# Reading side-chain changes in a minibinder for an enoyl-CoA hydratase/isomerase

The starting design was a 68-residue minibinder, modelled against an enoyl-CoA hydratase/isomerase family protein from Actinomycetota (the sequence shown may be a single domain). All structures and binding outcomes here are predictions, with no laboratory measurements behind them.

Target: MAECPRDTGRLMADALERTSPVLIAAMHGHVVGGGLVIGAACDLRIATDDVSFSIPEVDLGIPLAWGGIPRLVREIGPALTKELVMTCRPFGAEEALASGFLNRIVPAAELDAAVDELAEAVASRPRGAVLATKRHVNAVTDQMVGTGRSWSDADGLTSALRDPEGQASRKAYMERMQAKKRAKKK

Starting design: MVIDLSIEDDDDPEIKAPKFGKPDDEQARRDIREIIELIREALREDDLTPEQRRLLEALLRVFERVLQ

Folding the sequences together gives this model.
């Protein structure tokens, strides 16, 4: 079924989006790159007020893949998507809530309870109507910004991995991450 | 179903089984098997970052446990 191995991340994210269970992403600490894309494929998103998000792929010399670009554009619009992806800058809970990416933010100590409450609110409803709603929202969303245009993500990744400037950037990124780990360990 | 997207290491990863919502058993199980297979295919790729691999492994555990 997968015609290109590097497409399977995109297909996996698409499968999360269309699955019949309602998916709630509980986000805390650091949510980075692929984790943010998986969160965007979930139906509902709750984060702690101290969460940090980032999209470091450009620093790693690669484009954002797995259908992340269309999913971000859907939620936060193209200008903010370009900024966050191109600059790799971290962003916090308040910005993510204000942009429309998050349904809610809560104090870190309250995350589990808030997620359970939201899950119960959904689960207490007729399952057929909930599923029909999910499918209808997804159909409208796909018509607005579809993920099918992400079919070239694998080609972009392959080209980026061969680019010497990208390779140098990835090396520098890894050195910064190693330096941060040594400092944190103190 | 709840997916924990923290990249913090946990000795016992928290799995939020769907204790408040019950999916249609047959359709939901087919959908979850599809997700599991796609995750397994993605894990066979040579160019995953360590973060991507860890994320996919955690997701796989979540969905496999739901089918138990």
């Amino acid at each position: 079924m997968a015609e290109c191995p590097r497409d399977t991340g995109r297909l996996m994210a698409d499968a999360l989006e269309r699955t019949s269970p309602v998916l709630i992403a509980a986000m805390h600490g650091h949510v980075v790159g692929g984790g943010l894309v998986i969160g965007a494929a979930c139906d509902l998103r709750i984060a702690t007020d101290d969460v940090s998000f980032s999209i470091p792929e450009v620093d790693l010399g690669i484009p954002l893949a797995w259908g992340g670009i269309p999913r971000l554009v859907r939620e936060i619009g193209p200008a903010l998507t370009k900024e966050l992806v191109m600059t790799c800058r971290p962003f916090g809970a308040e910005e993510a809530l204000a942009s429309g990416f998050l349904n809610r933010i809560v104090p870190a100590a309250e995350l589990d309870a808030a997620v359970d409450e939201l899950a119960e609110a959904v689960a207490s409803r007729p399952r057929g109507a909930v599923l029909a709603t999910k499918r209808h929202v997804n159909a409208v969303t796909d018509q607005m910004v579809g993920t099918g245009r992400s079919w070239s993500d694998a080609d972009g990744l392959t080209s980026a991995l061969r680019d010497p400037e990208g390779q140098a950037s990835r090396k520098a990124y890894m050195e910064r991450m190693q330096a941060k780990k040594r400092a944190k360990k103190k | 179903m709840v997916i924990d997207l923290s990249i913090e290491d946990d000795d016992d990863p928290e799995i939020k089984a769907p204790k408040f919502g019950k999916p249609d058993d047959e359709q939901a199980r087919r959908d979850i098997r599809e997700i599991i297979e796609l995750i397994r295919e993605a894990l066979r790729e040579d160019d995953l970052t360590p973060e991507q691999r860890r994320l996919l492994e955690a997701l796989l555990r979540v969905f496999e446990r739901v089918l138990q």

The binder's first strand ran alongside a target strand, forming backbone hydrogen bonds between target Val22 and His30. Its second strand lay near target Asp112, Asp116 and Ala119. The binder's first helix followed the target from Pro5 to Pro21, while its second helix met target Leu16, Gly34, Gly35, Ile38 and Trp66. Each new design was built from and compared with the best one so far, called the current lead.

## 1. Lysine 19 to asparagine

Changing binder lysine 19 to asparagine left predicted binding essentially unchanged. On the second strand, the lysine had only grazed target Asp116, and the shorter, neutral asparagine made no lasting contact. There was apparently little to lose, and the starting design remained the current lead.

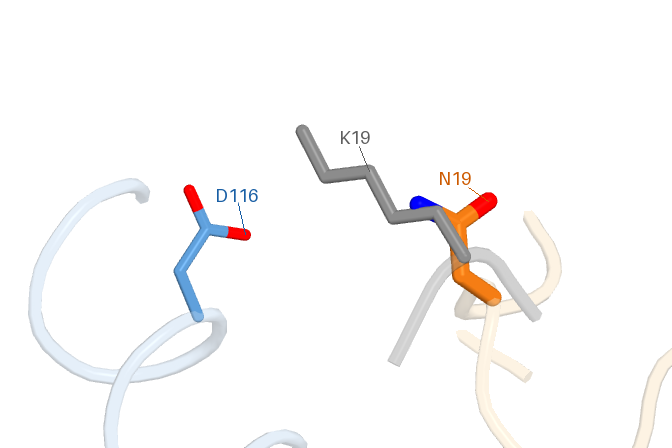
Binder lysine 19 (gray, old) to asparagine (orange, new), with target Asp116 in blue. Only one of the repeated predictions is pictured each time, with dashes for its possible hydrogen bonds; the text goes by what most predictions agree on, which may be fewer bonds.

## 2. Lysine 16 to threonine

With binder lysine 16 changed to threonine, the design ranked about the same and was set aside. This second-strand lysine had formed a salt bridge with target Asp112, which threonine could not replace. Elsewhere, binder Ser6 gained a hydrogen bond to target His28. Such adjustments may have compensated, or the bridge may have been worth little, as is common where water competes for the charges.

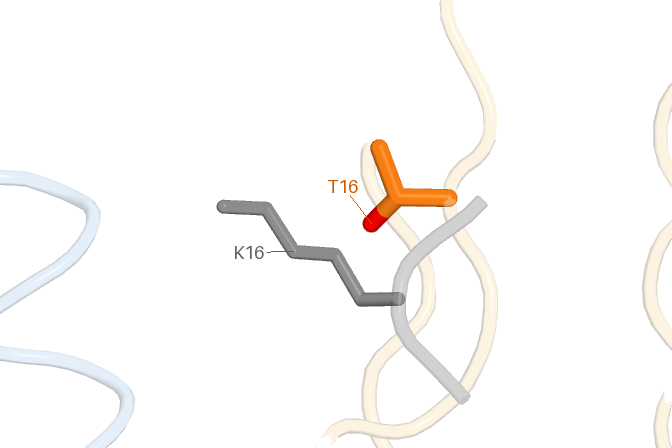
Lysine 16 to threonine, with the old binder overlaid on the new pose and no target residue near enough to draw.

## 3. Phenylalanine 20 to valine

Binder phenylalanine 20 to valine was expected neither to help nor to hurt. The ring had rested against target Asp116 and Ala119, whereas the smaller valine had no stable partner. This second-strand contact therefore seemed dispensable, although the current lead kept its phenylalanine.

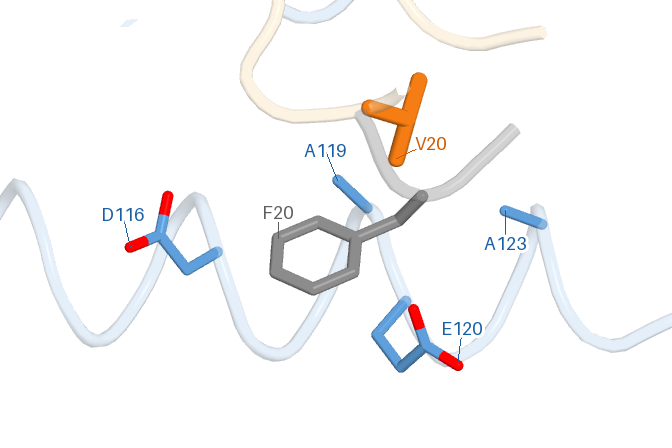
Phenylalanine 20 to valine, beside target Asp116, Ala119, Glu120 and Ala123.

## 4. Phenylalanine 63 to isoleucine

Changing binder phenylalanine 63 to isoleucine reduced predicted binding. From the second helix, the ring had leaned on target Leu16, which isoleucine scarcely reached. Both side chains are hydrophobic, so the loss probably reflected size and shape. The change was dropped.

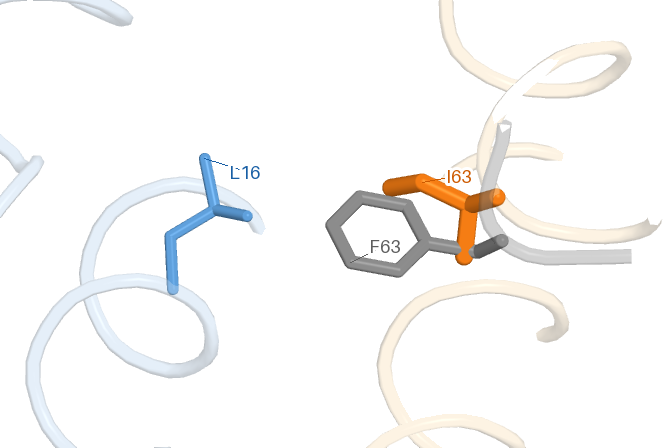
Phenylalanine 63 to isoleucine, with target Leu16.

## 5. Phenylalanine 63 to tyrosine

The design changing binder phenylalanine 63 to tyrosine ranked far worse and was discarded. It could not be placed reliably on the target, so no new contacts could be read. Tyrosine adds only a hydroxyl, but burying that polar group near target Leu16 without a partner could be costly. Together with the isoleucine result, this suggested a need for both reach and a nonpolar tip.

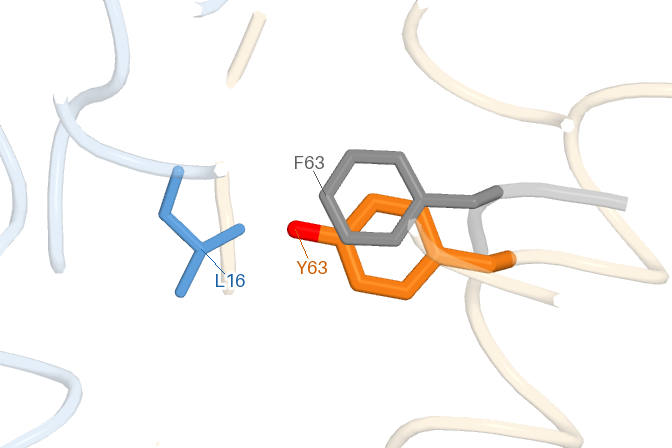
Phenylalanine 63 to tyrosine, with target Leu16.

## 6. Aspartate 9 to serine

Changing binder aspartate 9 to serine improved predicted binding. In the loop after the first strand, aspartate had made no lasting target contact. Serine paired its backbone with that of target His30 and also hydrogen-bonded to the backbone of target Val32. A small, neutral residue plausibly approached this strand edge more easily than a charged one.

At the strand's other end, binder Met1 lost its backbone bond to target Ile24, and binder Val2 moved from target Val115 to Ala119 and Val122. This suggested a shift in register, meaning that the strand had slid along to different partners. The Ser9 design became the current lead.

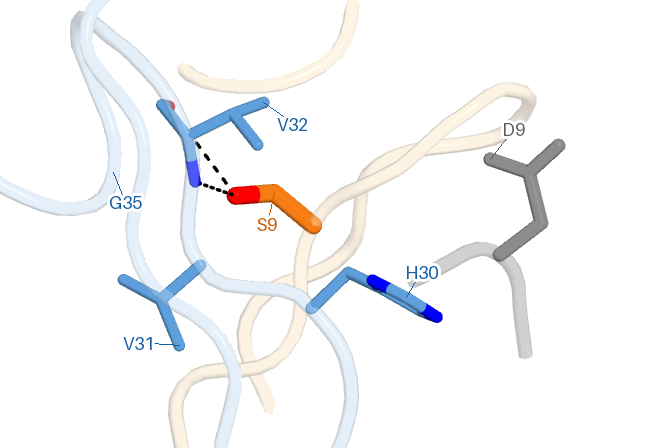
Aspartate 9 to serine, with the old binder overlaid on the new pose, beside target His30, Val31, Val32 and Gly35.

## 7. Methionine 1 to valine

Predicted binding held level when binder methionine 1 was changed to valine. The new terminal residue kept the contact with target Pro21 and the backbone bond to Val22, while adding contact with Leu23 and a backbone bond to Ile24. The additions brought no evident benefit, a reminder that more contacts need not mean a better rank. Methionine stayed.

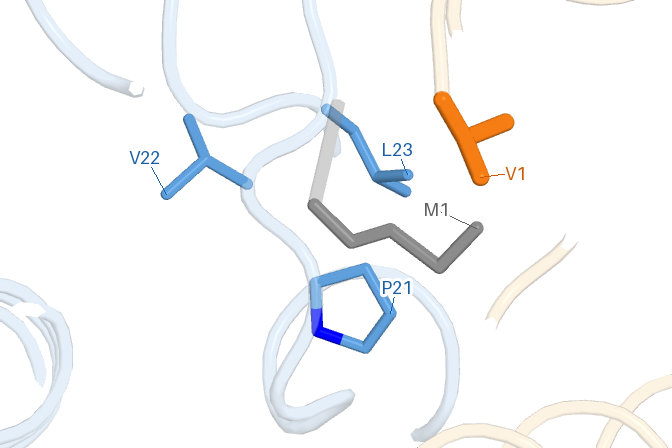
Methionine 1 to valine, with the old binder overlaid on the new pose, beside target Pro21, Val22 and Leu23.

## 8. Isoleucine 7 to methionine

Binder isoleucine 7 to methionine was expected to reduce affinity. In the current lead, this first-strand residue formed backbone bonds with target Ala26 and His28 and nestled among Met27, Val31, Gly35 and Ile38. Methionine retained only the Val31 and Gly35 contacts. Isoleucine branches close to the backbone and favors strand geometry, so it probably supported both pairing and packing better than flexible methionine. It was retained.

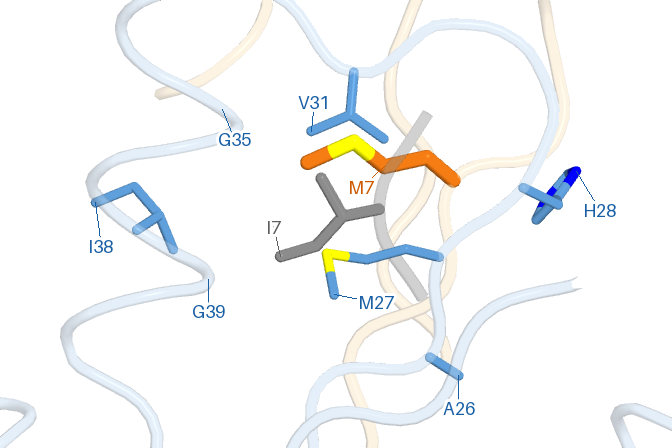
Isoleucine 7 to methionine, among target Ala26, Met27, His28, Val31, Gly35 and Ile38.

## 9. Methionine 1 to valine, aspartate 11 to glutamate and aspartate 24 to arginine

A design combining binder methionine 1 to valine, aspartate 11 to glutamate and aspartate 24 to arginine ranked worse. All three sat in loops. Val1 kept methionine's contacts, and Glu11 preserved a salt bridge to target Lys184 but lost touch with Lys181. Arg24 gave up aspartate's salt bridge to target Arg127, and binder Ser9 also lost its bond to target Val32.

Placing a positive charge near target Arg127 was a plausible cause, especially as the valine alone had been neutral. Neither of the other changes was tested separately, however, so the blame could not be assigned. None was carried forward.

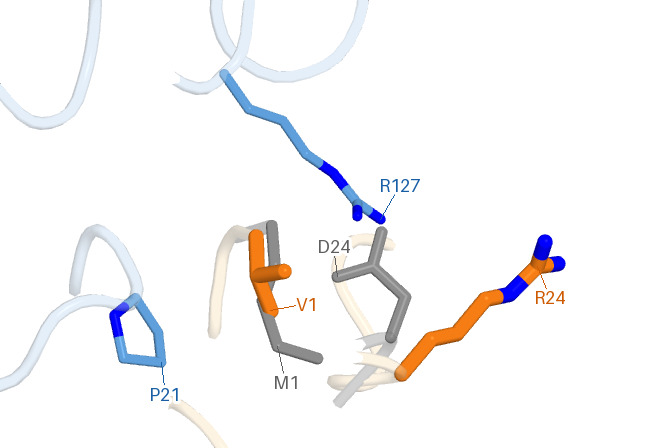
Methionine 1 to valine and aspartate 24 to arginine, with target Pro21 and Arg127.

## 10. Aspartate 4 to isoleucine

Binder aspartate 4 to isoleucine was expected to enhance affinity. The first-strand aspartate had lain against target Val115, and isoleucine extended that contact to Ala119. Neighboring binder Leu5 also reached target Cys42, although binder Lys19 lost a salt bridge to target Asp116. A strand-favoring hydrocarbon likely suited this nonpolar patch better than a carboxylate. The design, carrying Ile4 and Ser9, became the current lead.

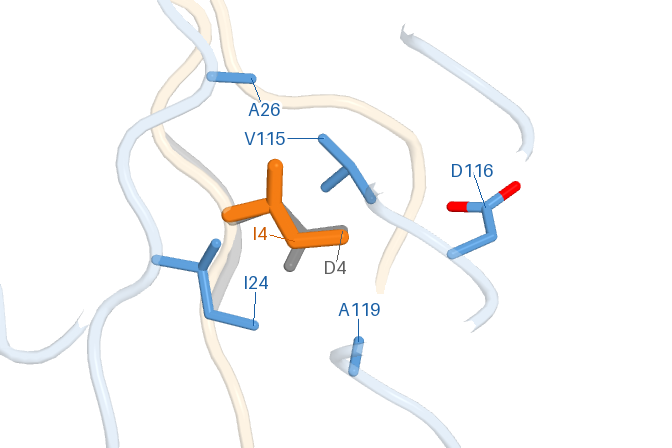
Aspartate 4 to isoleucine, with target Ile24, Ala26, Val115, Asp116 and Ala119.

## 11. Glutamate 45 to isoleucine

Changing binder glutamate 45 to isoleucine made no clear difference to predicted binding. In the loop between the helices, glutamate had contacted target Arg6 and hydrogen-bonded to Thr8. Isoleucine touched target Pro5 instead, while binder Asp47 picked up target Leu161. The exchange appeared roughly even and was not adopted.

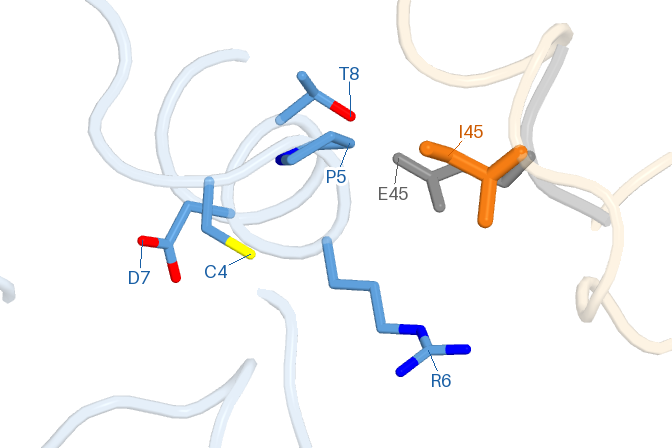
Glutamate 45 to isoleucine, beside target Cys4, Pro5, Arg6, Asp7 and Thr8.

## 12. Serine 6 to phenylalanine

The design with binder serine 6 changed to phenylalanine ranked alongside the current lead. This first-strand position traded a hydrogen bond to target His28 for ring contacts with Ala26, Leu111, Asp112 and Val115. Meanwhile, binder Leu5 lost target Cys42, and binder Ile7 lost target Val31. The bulky ring may have gained its contacts at its neighbors' expense, and it was not kept.

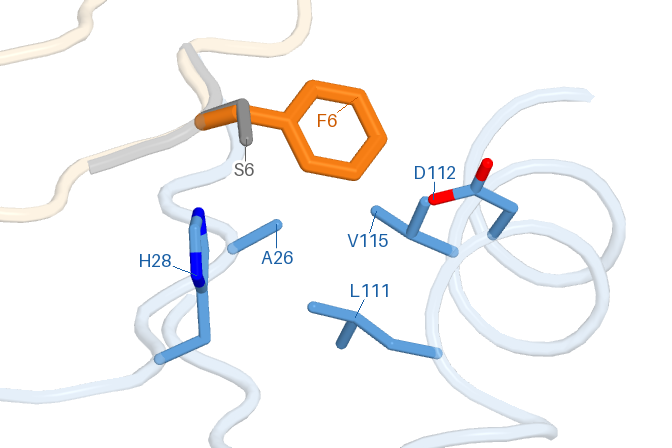
Serine 6 to phenylalanine, with target Ala26, His28, Leu111, Asp112 and Val115.

## 13. Serine 6 to valine

Binder serine 6 to valine left predicted binding about the same. Valine lost the hydrogen bond to target His28 and only brushed that residue and Ala26. Since two quite different replacements were tolerated, the serine's bond seemed inessential. The current lead stood.

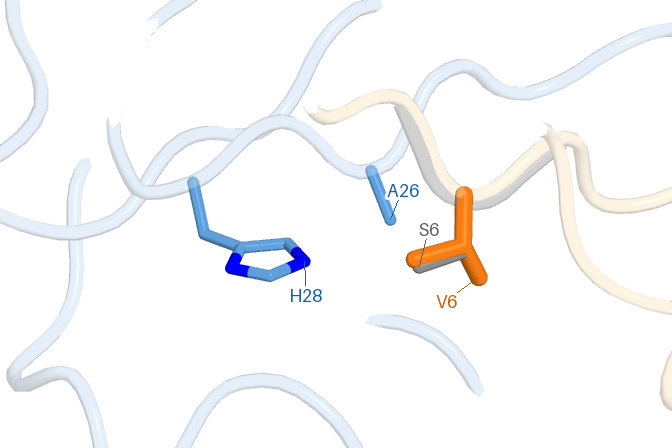
Serine 6 to valine, with target Ala26 and His28.

## 14. Glutamate 57 to glutamine

Changing binder glutamate 57 to glutamine was expected to have little effect on affinity. Neither residue engaged the target consistently from this second-helix position, so removing the charge presumably altered little at the interface. Glutamate remained.

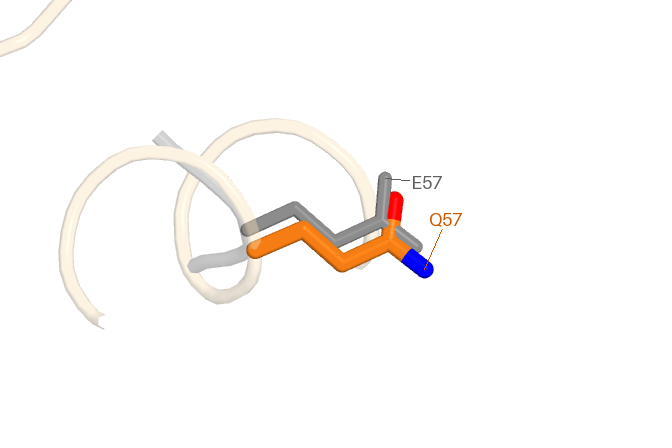
Glutamate 57 to glutamine, with no target residue close enough to show.

## 15. Glutamate 8 to asparagine, proline 18 to arginine and alanine 42 to leucine

Together, binder glutamate 8 to asparagine, proline 18 to arginine and alanine 42 to leucine improved predicted binding. On the first strand, glutamate had touched target His28 and Gly29, whereas asparagine kept His28 and hydrogen-bonded to the backbone of His30. On the second strand, proline had lacked a stable partner, but arginine formed salt bridges with target Asp112 and Asp116. On the first helix, leucine extended alanine's contact with target Thr8 to Gly9 and Trp66.

Each change made chemical sense: an amide at a strand edge, a positive charge at an acidic patch and a larger hydrophobe beside an aromatic ring. None was isolated, so the credit belonged to the set. Despite some losses, including binder Ile7's contacts with target Met27 and Gly35, all three joined the current lead.

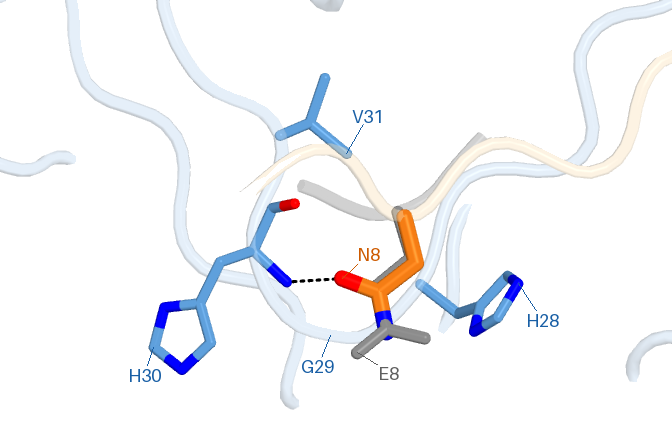
Glutamate 8 to asparagine, with target His28, Gly29, His30 and Val31.

## 16. Glutamine 27 to glutamate

With binder glutamine 27 changed to glutamate, predicted binding was effectively unchanged. The first-helix glutamine had just skimmed target Ser20, while glutamate settled against it and formed a salt bridge with target Arg135. The cost of stripping water from the charges may have offset their attraction. The change was left behind.

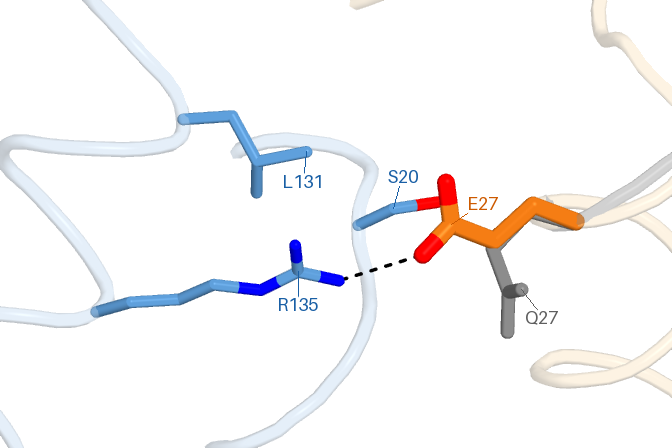
Glutamine 27 to glutamate, with target Ser20, Leu131 and Arg135.

## 17. Glutamate 41 to alanine

Changing binder glutamate 41 to alanine gave a design that ranked no better or worse. Shortening this first-helix side chain removed most of its contact with target Thr8, but binder Glu45 gained a hydrogen bond to the same residue, perhaps compensating. The current lead kept its glutamate.

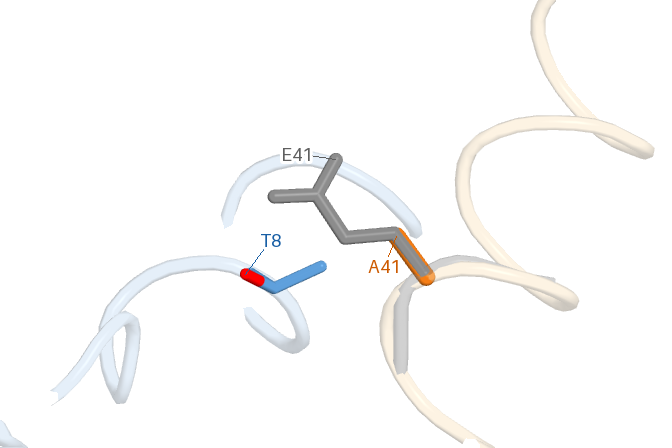
Glutamate 41 to alanine, with target Thr8.

## The resulting binder and what the target favors

Design 15 was the best overall and ranked far better than the start. It carried aspartate 4 to isoleucine, glutamate 8 to asparagine, aspartate 9 to serine, proline 18 to arginine and alanine 42 to leucine, and its interface was predicted with confidence.

Final design: MVIILSINSDDDPEIKARKFGKPDDEQARRDIREIIELIRELLREDDLTPEQRRLLEALLRVFERVLQ

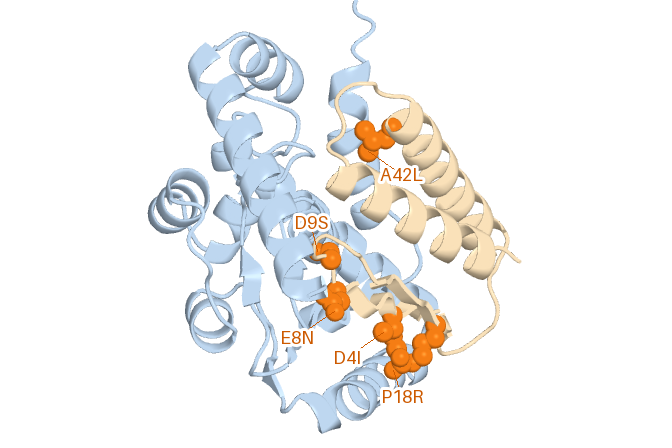
The whole final complex, with the target in pale blue, the binder in pale orange and side chains that differ from the start as orange spheres.

The predictions favored a binder strand paired along target Val22 to His30 and supported by branched hydrophobic side chains: binder Ile4 against target Val115 and Ala119, and binder Ile7 against target Val31 and Ile38. Just beyond the strand, they preferred small, neutral Ser9 beside the backbone of target His30 and Val32. As a group, they also favored an amide at binder position 8, a positive charge at 18 facing target Asp112 and Asp116, and a larger hydrophobe at 42 reaching target Trp66.

On the helices, binder Phe63 against target Leu16 was preferred to both alternatives tried. Binder Ile35, Leu38, Leu55 and Leu59 supplied further nonpolar contacts, while Asp31 and Glu34 engaged target Ser20 and Arg18, although these positions were never varied.

The predictions argued against aspartate at binder positions 4 and 9, methionine at 7, and isoleucine or especially tyrosine at 63. More tentatively, they discouraged a positive charge near target Arg127. Adding or removing a lone salt bridge at binder position 27 or 16 made little difference, and the clearest predicted gains came from matching side chains to the target along the paired strand.